Reshaping a minibinder against alpha-ribazole phosphatase

The binder covered a patch of alpha-ribazole phosphatase from Brachymonas denitrificans made up of short helical stretches and the loops around them, where tryptophans and other nonpolar side chains lay among charged ones. It was a 93-residue minibinder that met this surface mainly through its third helix, with further contacts from its loops and the start of its second helix.

Target sequence: MMPHTPITPHWWLLRHAAPLVQEGVCYGQLDVSADIEGTHHAALNFSRFVQSRHAAQGGTRIRLLASPLQRCLQLARTVERQLLQKGLHCQLQTDERLMEMDFGDWEGQPWDNVSRKEWDDWMADFAGYEVGRRGESLAQMIARVQQARQEQAPAEPGEWIVWVTHAGVIKALELLGQGLSASDITSPRQWPQASCTYGQWLAAPLSLGSASV

Starting binder sequence: MKKKVDVSKMSDEEFDKFLKKSKILENNVIAEILKAGRKEAKSSKDEDAELIVYVDEDESGNITVKIGGKAAESPAFEKKRRKIYIKMAKLLQ

Backbone model:
């Protein structure tokens, strides 16, 4: 009789440290940096986690895929350096599809500047309304996250894939893991209330896609 | 519009039943806004200020909710509505 062994996750989601942005301001894809000490602590804690869990299983390879926004890239570069120092094979790439939702003209402005009409229009078409006139809808953001997921696969058995990304992307993956598509998301109730805190990580709630041919 | 209702004059029991039957509770942001608006309308010195809820349900069962009436234009209600919207938006980033 073979012993029962839990399936070990190989795809991890790491959220950037607290952004350096004025309270009450919409930032989305604005390229704000993250707190330096928070980024250092997140990278150290995550690198220790990788060594204790991945190395314990004989793993040697990690692929980091990061949002190109500085708050994610700062963290990803620090993690890469620390994993290399620990003797692990680590490669870092960026992918624009891992960026936070684009809030368009709302970015850089206080949330208080958004008009009642804009709020009401968004609530009337929660998944389909393109925020900030020129920003994304939730459906568009979820679609690019799903595409990025479907194009990812381990290059070899045992490789870990780590996305260094934002709250919106992580929550989109949580919704996809519940079996919901973009067309199923009709109200804010379906949007996760709890989320991974700054500088923390979680196992991805669904599988990566197959390697593209 | 499939249904037009003045909720400012409902009893608490009638209002709770209305929210349940209309499926408004499925959208927690809209439900919170309606509760705040009704509370503001009931405390208003203008006894004729109405808070009108328009509910349109399509063939697939999806609802659209619109809020109108004189009470919907109250500055106090607008301030509360904005706070509720901003709280929701902050969960997205």
């Amino acid at each position: 009789m073979m012993p029962h062994t839990p399936i070990t996750p190989h795809w991890w989601l790491l959220r950037h440290a607290a952004p350096l942005v004025q309270e009450g301001v919409c930032y989305g894809q604005l390229d704000v940096s993250a707190d330096i000490e928070g980024t250092h602590h997140a990278a150290l804690n995550f690198s220790r986690f990788v060594q204790s869990r991945h190395a314990a299983q004989g793993g040697t390879r990690i692929r980091l895929l990061a949002s190109p926004l500085q708050r994610c890239l700062q963290l990803a570069r620090t993690v890469e350096r620390q994993l290399l120092q620990k003797g692990l094979h680590c490669q870092l790439q960026t992918d624009e599809r891992l960026m936070e939702m684009d809030f368009g003209d709302w970015e850089g402005q206080p949330w208080d500047n958004v008009s009642r009409k804009e709020w009401d229009d968004w609530m009337a078409d929660f998944a389909g309304y393109e925020v900030g006139r020129r920003g994304e809808s939730l459906a568009q953001m979820i679609a690019r996250v799903q595409q990025a997921r479907q194009e990812q696969a381990p290059a070899e058995p045992g490789e870990w894939i780590v996305w260094v990304t934002h709250a919106g992307v992580i929550k989109a993956l949580e919704l996809l893991g519940q079996g919901l598509s973009a067309s199923d998301i009709t109200s804010p109730r379906q949007w996760p209330q709890a989320s991974c805190t700054y500088g923390q990580w979680l196992a991805a709630p669904l599988s990566l896609g197959s390697a593209s041919v | 519009m499939k249904k037009k209702v003045d909720v400012s004059k409902m009893s608490d029991e009638e209002f709770d039943k209305f929210l349940k039957k209309s499926k408004i509770l499925e959208n927690n942001v809209i439900a919170e806004i309606l509760k705040a608006g009704r509370k503001e309308a009931k405390s208003s010195k203008d006894e004729d200020a109405e808070l009108i809820v328009y509910v349109d349900e399509d063939e697939s069962g999806n609802i659209t909710v619109k809020i109108g009436g004189k009470a919907a234009e109250s500055p106090a209600f607008e301030k509360k509505r904005r706070k509720i919207y901003i709280k929701m938006a902050k969960l997205l980033q």

All structures here were computed, and every verdict on binding came from assessing those models, not from measurement. Each round made one or two replacements in the incumbent, the best design up to that point, and was compared with it.

Round 1. The replacement was I to M at position 30, in the binder's second helix, where isoleucine rested against the target's M123. The variant was predicted to bind about as well as the incumbent, which stayed. Methionine only grazed M123, suggesting that this contact contributed little.

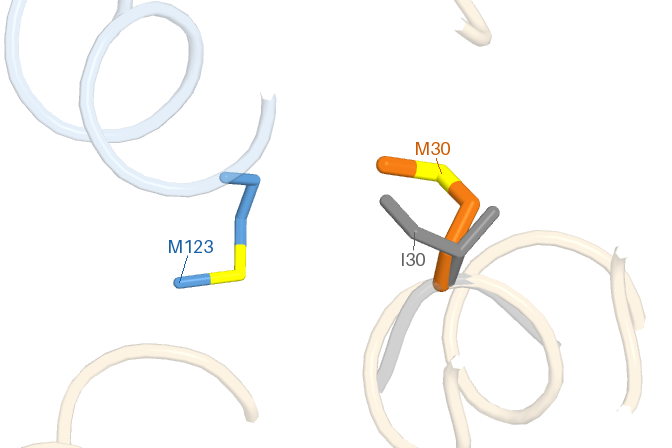
I to M at position 30 beside the target's M123, with the old side chain in gray, the new one in orange and the target residue in blue. The close-ups each come from a single predicted structure, whose polar contacts are dashed; the description keeps to bonds found in a majority of the models.

Round 2. Two replacements came together: L to D at loop position 25 and R to L at position 81 in the third helix. The leucine had brushed the target's R189, while the arginine lay against the target's R116 despite their like charges. Predicted binding was worse, and the pair was dropped. L81 still touched R116, but D25 found no lasting partner, and the binder's E26 and N28 lost their hydrogen bonds to the target's S187 and R189. Disturbing that loop may have outweighed any relief of repulsion, although neither replacement was tested alone.

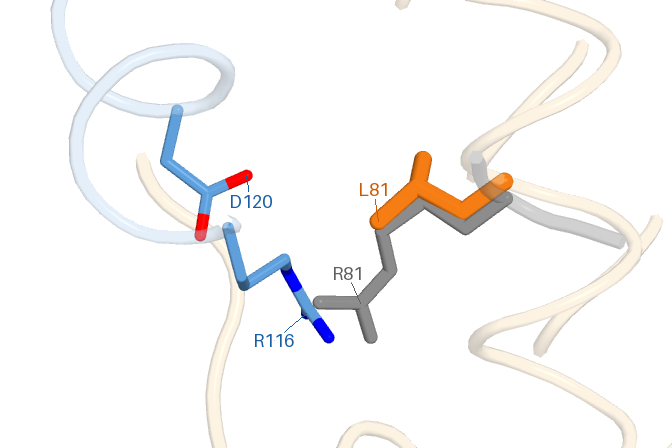
R to L at position 81, with the target's R116 and D120.

Round 3. Position 29, in the second helix, went from V to L. Valine had sat against the target's M123 and P188. This design was predicted to bind worse and was set aside. Leucine held neither contact, and the same hydrogen bonds from the binder's E26 and N28 disappeared. The longer side chain probably fitted poorly and shifted the neighbouring loop.

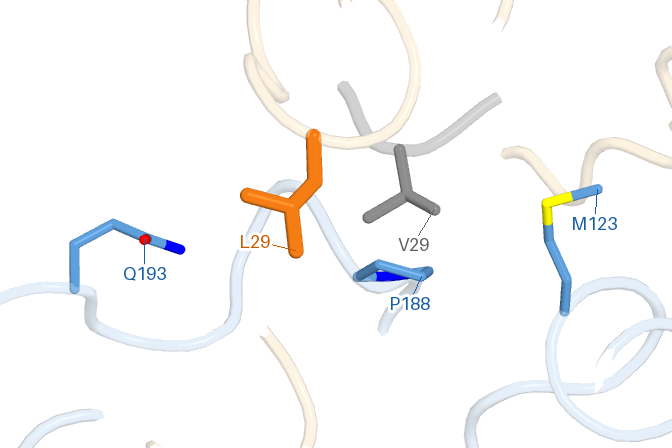
V to L at position 29, with the target's M123, P188 and Q193.

Round 4. E to Q at position 26 removed the charge from a loop residue whose backbone hydrogen-bonded to the target's S187. Predicted binding was essentially unchanged, so the incumbent remained. Glutamine kept the bond, as would be expected of a contact made by the main chain.

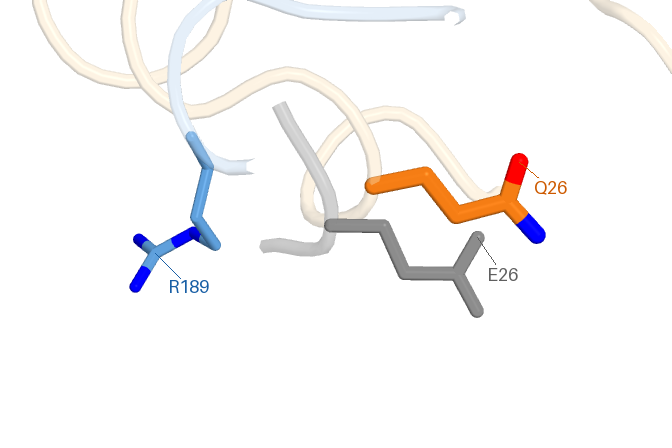
E to Q at position 26, with the target's R189.

Round 5. The third helix received M to Q at position 88 and L to M at position 92. The methionine had touched the target's W119, W122, M123 and P188, and the leucine its W122 and W191. Together the replacements were predicted to bind better, and this became the incumbent. Q88 retained only M123 and P188, but M92 added F103, F126 and L138 to its two tryptophan partners. A long, flexible, nonpolar side chain plausibly reached further into this aromatic pocket, though the gain belonged to the pair. Elsewhere, the binder's I30 left M123 and its A72 lost a backbone hydrogen bond to R116.

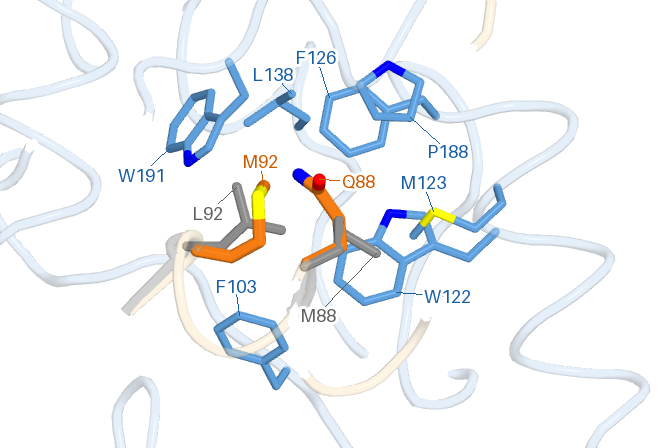
L to M at position 92 and M to Q at position 88, with the target's F103, W122, M123, F126, L138, P188 and W191.

Round 6. M to F at position 92 put a ring where methionine had contacted the target's F103, W122, F126, L138 and W191. The models predicted no real difference in binding, and methionine was kept. Phenylalanine preserved those contacts and also reached the target's M101. The pocket apparently accepted either side chain, without rewarding the extra bulk.

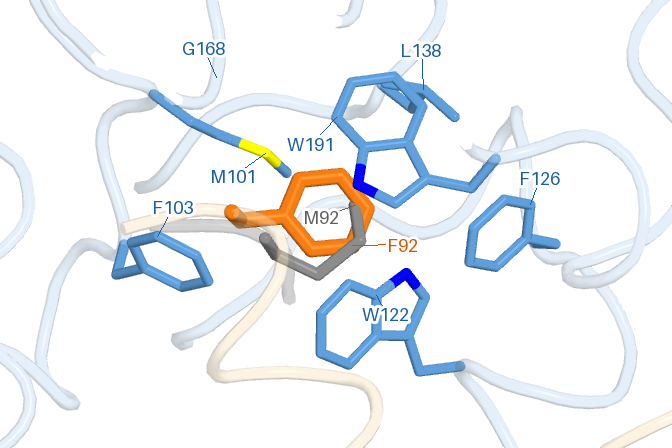
M to F at position 92, with the target's M101, F103, W122, F126, L138, G168 and W191.

Round 7. Neighbours in the third helix changed together, R to K at position 81 and R to L at position 82. The first arginine lay against the target's R116, and the second by now hydrogen-bonded to the backbone of its D112 and V114. The result was predicted to bind worse and was not retained. K81 kept the like-charge proximity to R116 without the packing, while L82 touched the target's W119. Leucine's side chain cannot donate hydrogen bonds, a likely cost, though the lysine may have shared the blame.

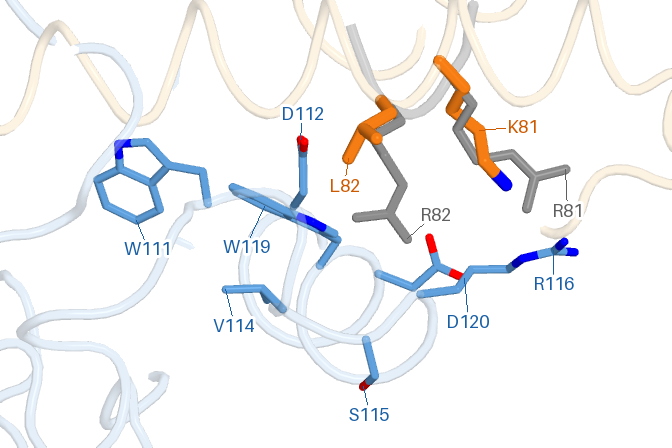
R to L at position 82 and R to K at position 81, with the target's W111, D112, V114, S115, R116, W119 and D120.

Round 8. The replacement was I to M at position 86, where the third helix pressed on the target's W111, D112 and W119. With methionine the design was predicted to bind better, and it took over as incumbent. M86 had the same partners, so its contacts alone did not explain the gain. Around it, the binder's R82 formed a salt bridge with D112, Q88 reached W119, and the backbone of Q93 bonded to the target's R15, while a few packing contacts lapsed. An unbranched side chain may have let the helix settle more comfortably against the tryptophans.

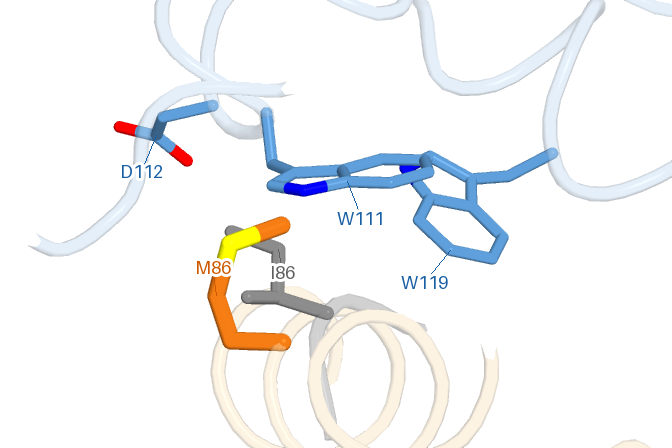
I to M at position 86, with the target's W111, D112 and W119.

Round 9. K to E at position 17 reversed a charge in the first helix, at a residue with no persistent target contact. The variant was predicted to bind much like the incumbent and was not adopted. Glutamate also stayed clear of the target, which probably explained the indifference.

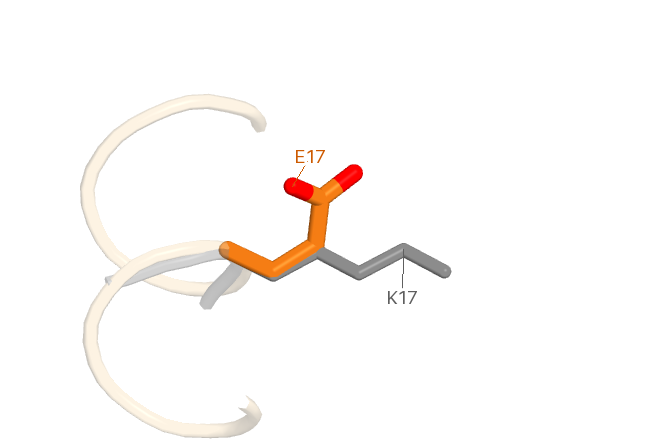
K to E at position 17, with no target residue near enough to be drawn.

Round 10. M to I at position 86 and M to L at position 92 restored the starting residues. M86 had lain on the target's W111, D112 and W119, and M92 in the aromatic pocket. This combination was predicted to bind far worse, and both methionines stayed. I86 lost D112, and L92 gave up F103, F126 and L138. Round 8 had already shown a preference at position 86, and the less completely filled pocket probably added to the loss.

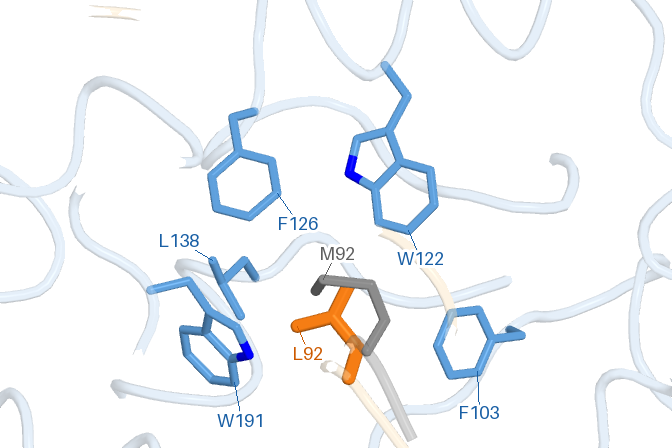
M to L at position 92, with the target's F103, W122, F126, L138 and W191.

Round 11. The replacements were E to V at loop position 73 and R to I at position 82. The glutamate had formed a salt bridge with the target's R116, and the arginine had paired with D112 and bonded to the backbone of D112 and V114. Worse binding was predicted, leaving the incumbent in place. Neither new residue held on to the target, and a new salt bridge from the binder's R81 to the target's D120 evidently did not compensate. As in round 7, a nonpolar residue at position 82 accompanied a decline, but again it was not the only change.

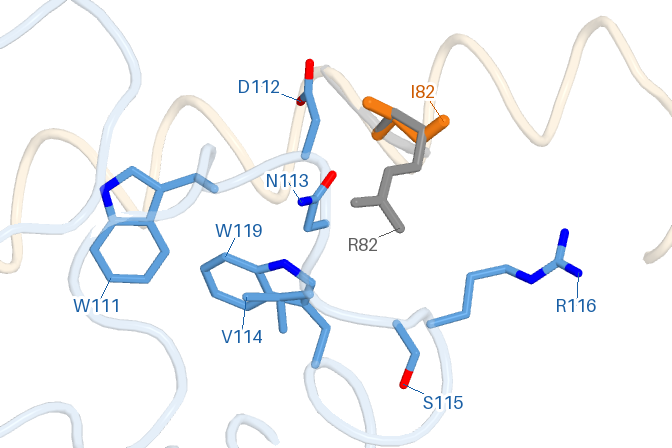
R to I at position 82, with the target's W111, D112, N113, V114, S115, R116 and W119.

Round 12. N to L at loop position 27 was combined with M to I at position 86. The asparagine had hydrogen-bonded to the backbone of the target's M123 and touched P188, while the methionine contacted W111, D112 and W119. The design was predicted to bind far worse and was discarded. L27 made no stable contact and I86 lost D112. The binder also lost the hydrogen bond from N28 to R189 and the salt bridges from E73 and R82. Weakening both the loop and the helix could account for so large a fall.

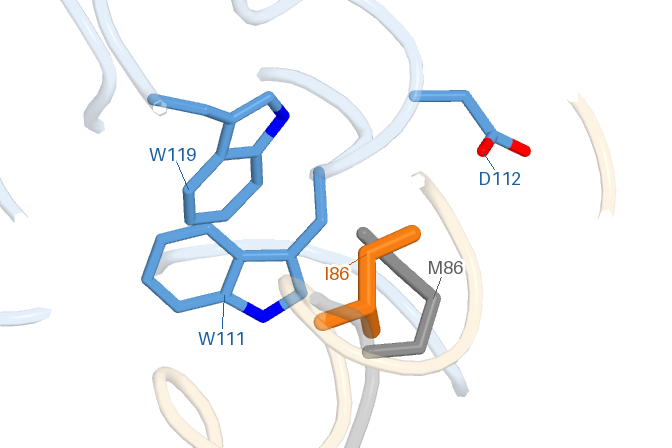
M to I at position 86, with the target's W111, D112 and W119.

Round 13. N to L at position 27 was paired with M to F at position 92, changing the residue bonded to the target's M123 backbone and the one occupying the aromatic pocket. Predicted binding was far worse, so neither was carried forward. F92 kept the pocket contacts and added the target's W111. L27 moved to the target's T186, and the loop rearranged, with the binder's E26 bonding to T186 instead of S187 and N28 to S187 instead of R189. Because phenylalanine had been tolerated in round 6, albeit on an earlier incumbent, losing the asparagine was the likelier cause.

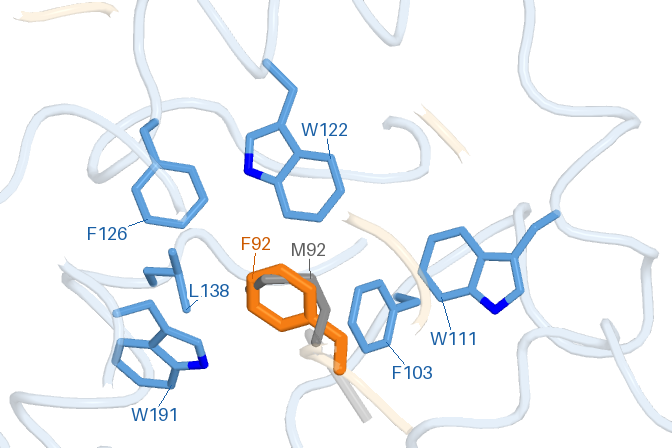
M to F at position 92, with the target's F103, W111, W122, F126, L138 and W191.

Round 14. The third helix took M to K at position 86 and Q to K at position 88. The methionine had rested on the target's W111, D112 and W119, and the glutamine on W119 and M123. This variant was predicted to bind far worse than the incumbent, which was retained. K86 formed a salt bridge with D112 but left both tryptophans, and K88 touched M123 and P188. The salt bridges from the binder's R82 and E73 vanished. Adding two charges along a largely nonpolar face probably cost more than the new ion pair returned.

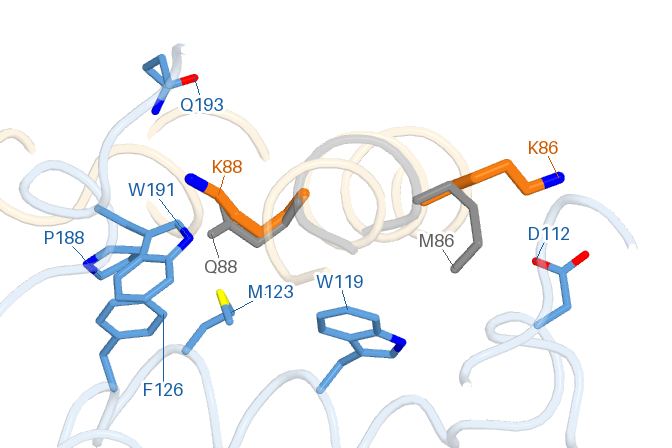
Q to K at position 88 and M to K at position 86, with the target's D112, W119, M123, F126, P188, W191 and Q193.

Round 15. A to D at position 72 changed a loop residue that made only glancing contact with the target's R116. The design was predicted to bind better and became the incumbent. D72 formed a salt bridge with R116, displacing the binder's E73 from that role, and the backbone of the binder's I67 gained a hydrogen bond to the same arginine. Since one salt bridge replaced another, the benefit probably came from holding R116 in a more favorable position.

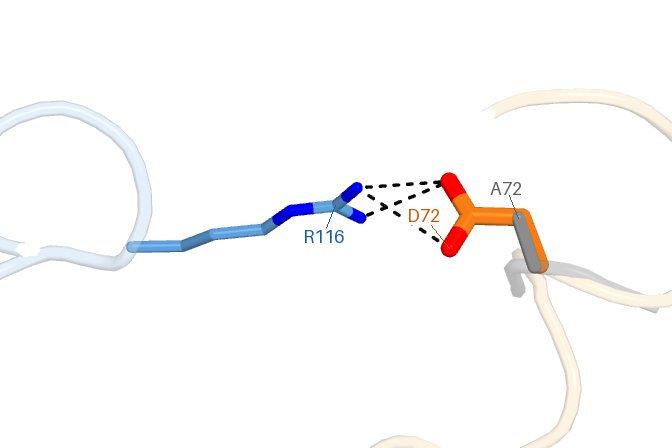
A to D at position 72, with the target's R116.

The design from round 15 was the best overall. It carried A to D at position 72, I to M at position 86, M to Q at position 88 and L to M at position 92. It was predicted to bind far better than the starting design, with a confidently modelled interface.

Final binder sequence: MKKKVDVSKMSDEEFDKFLKKSKILENNVIAEILKAGRKEAKSSKDEDAELIVYVDEDESGNITVKIGGKADESPAFEKKRRKIYMKQAKLMQ

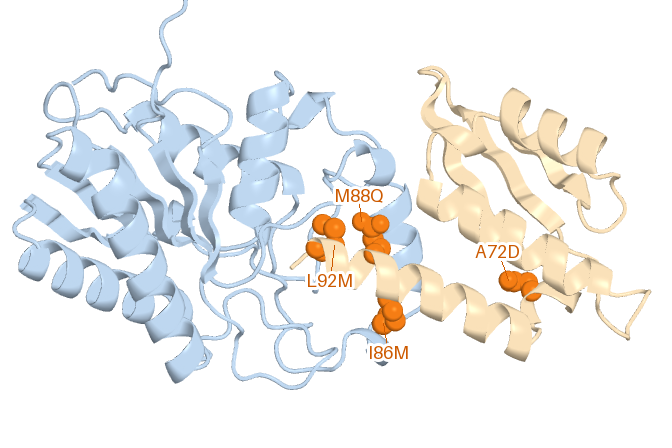
The whole final complex, with the target in pale blue, the binder in pale orange and the side chains that differ from the start as orange spheres.

Against this target, the predictions favored a binder helix that brought sizeable nonpolar side chains to the aromatic surface. Methionine or phenylalanine at position 92 suited the pocket lined by the target's F103, W122, F126, L138 and W191, and methionine at position 86 suited W111 and W119. Glutamine served at position 88, though it was never tested alone. Around this core, the favored design placed aspartate at position 72 against the target's R116 and arginine at position 82 against D112 and the nearby backbone. It also kept the hydrogen-bonding asparagine at position 27 and the compact valine at position 29, near the target's M123 and P188.

The predictions argued against leucine at position 29 and isoleucine at position 86. On the evidence of paired replacements, they also disfavored leucine at position 27, nonpolar residues at position 82, and lysines at positions 86 and 88. The replacements tried at positions 17, 26 and 30 made little predicted difference.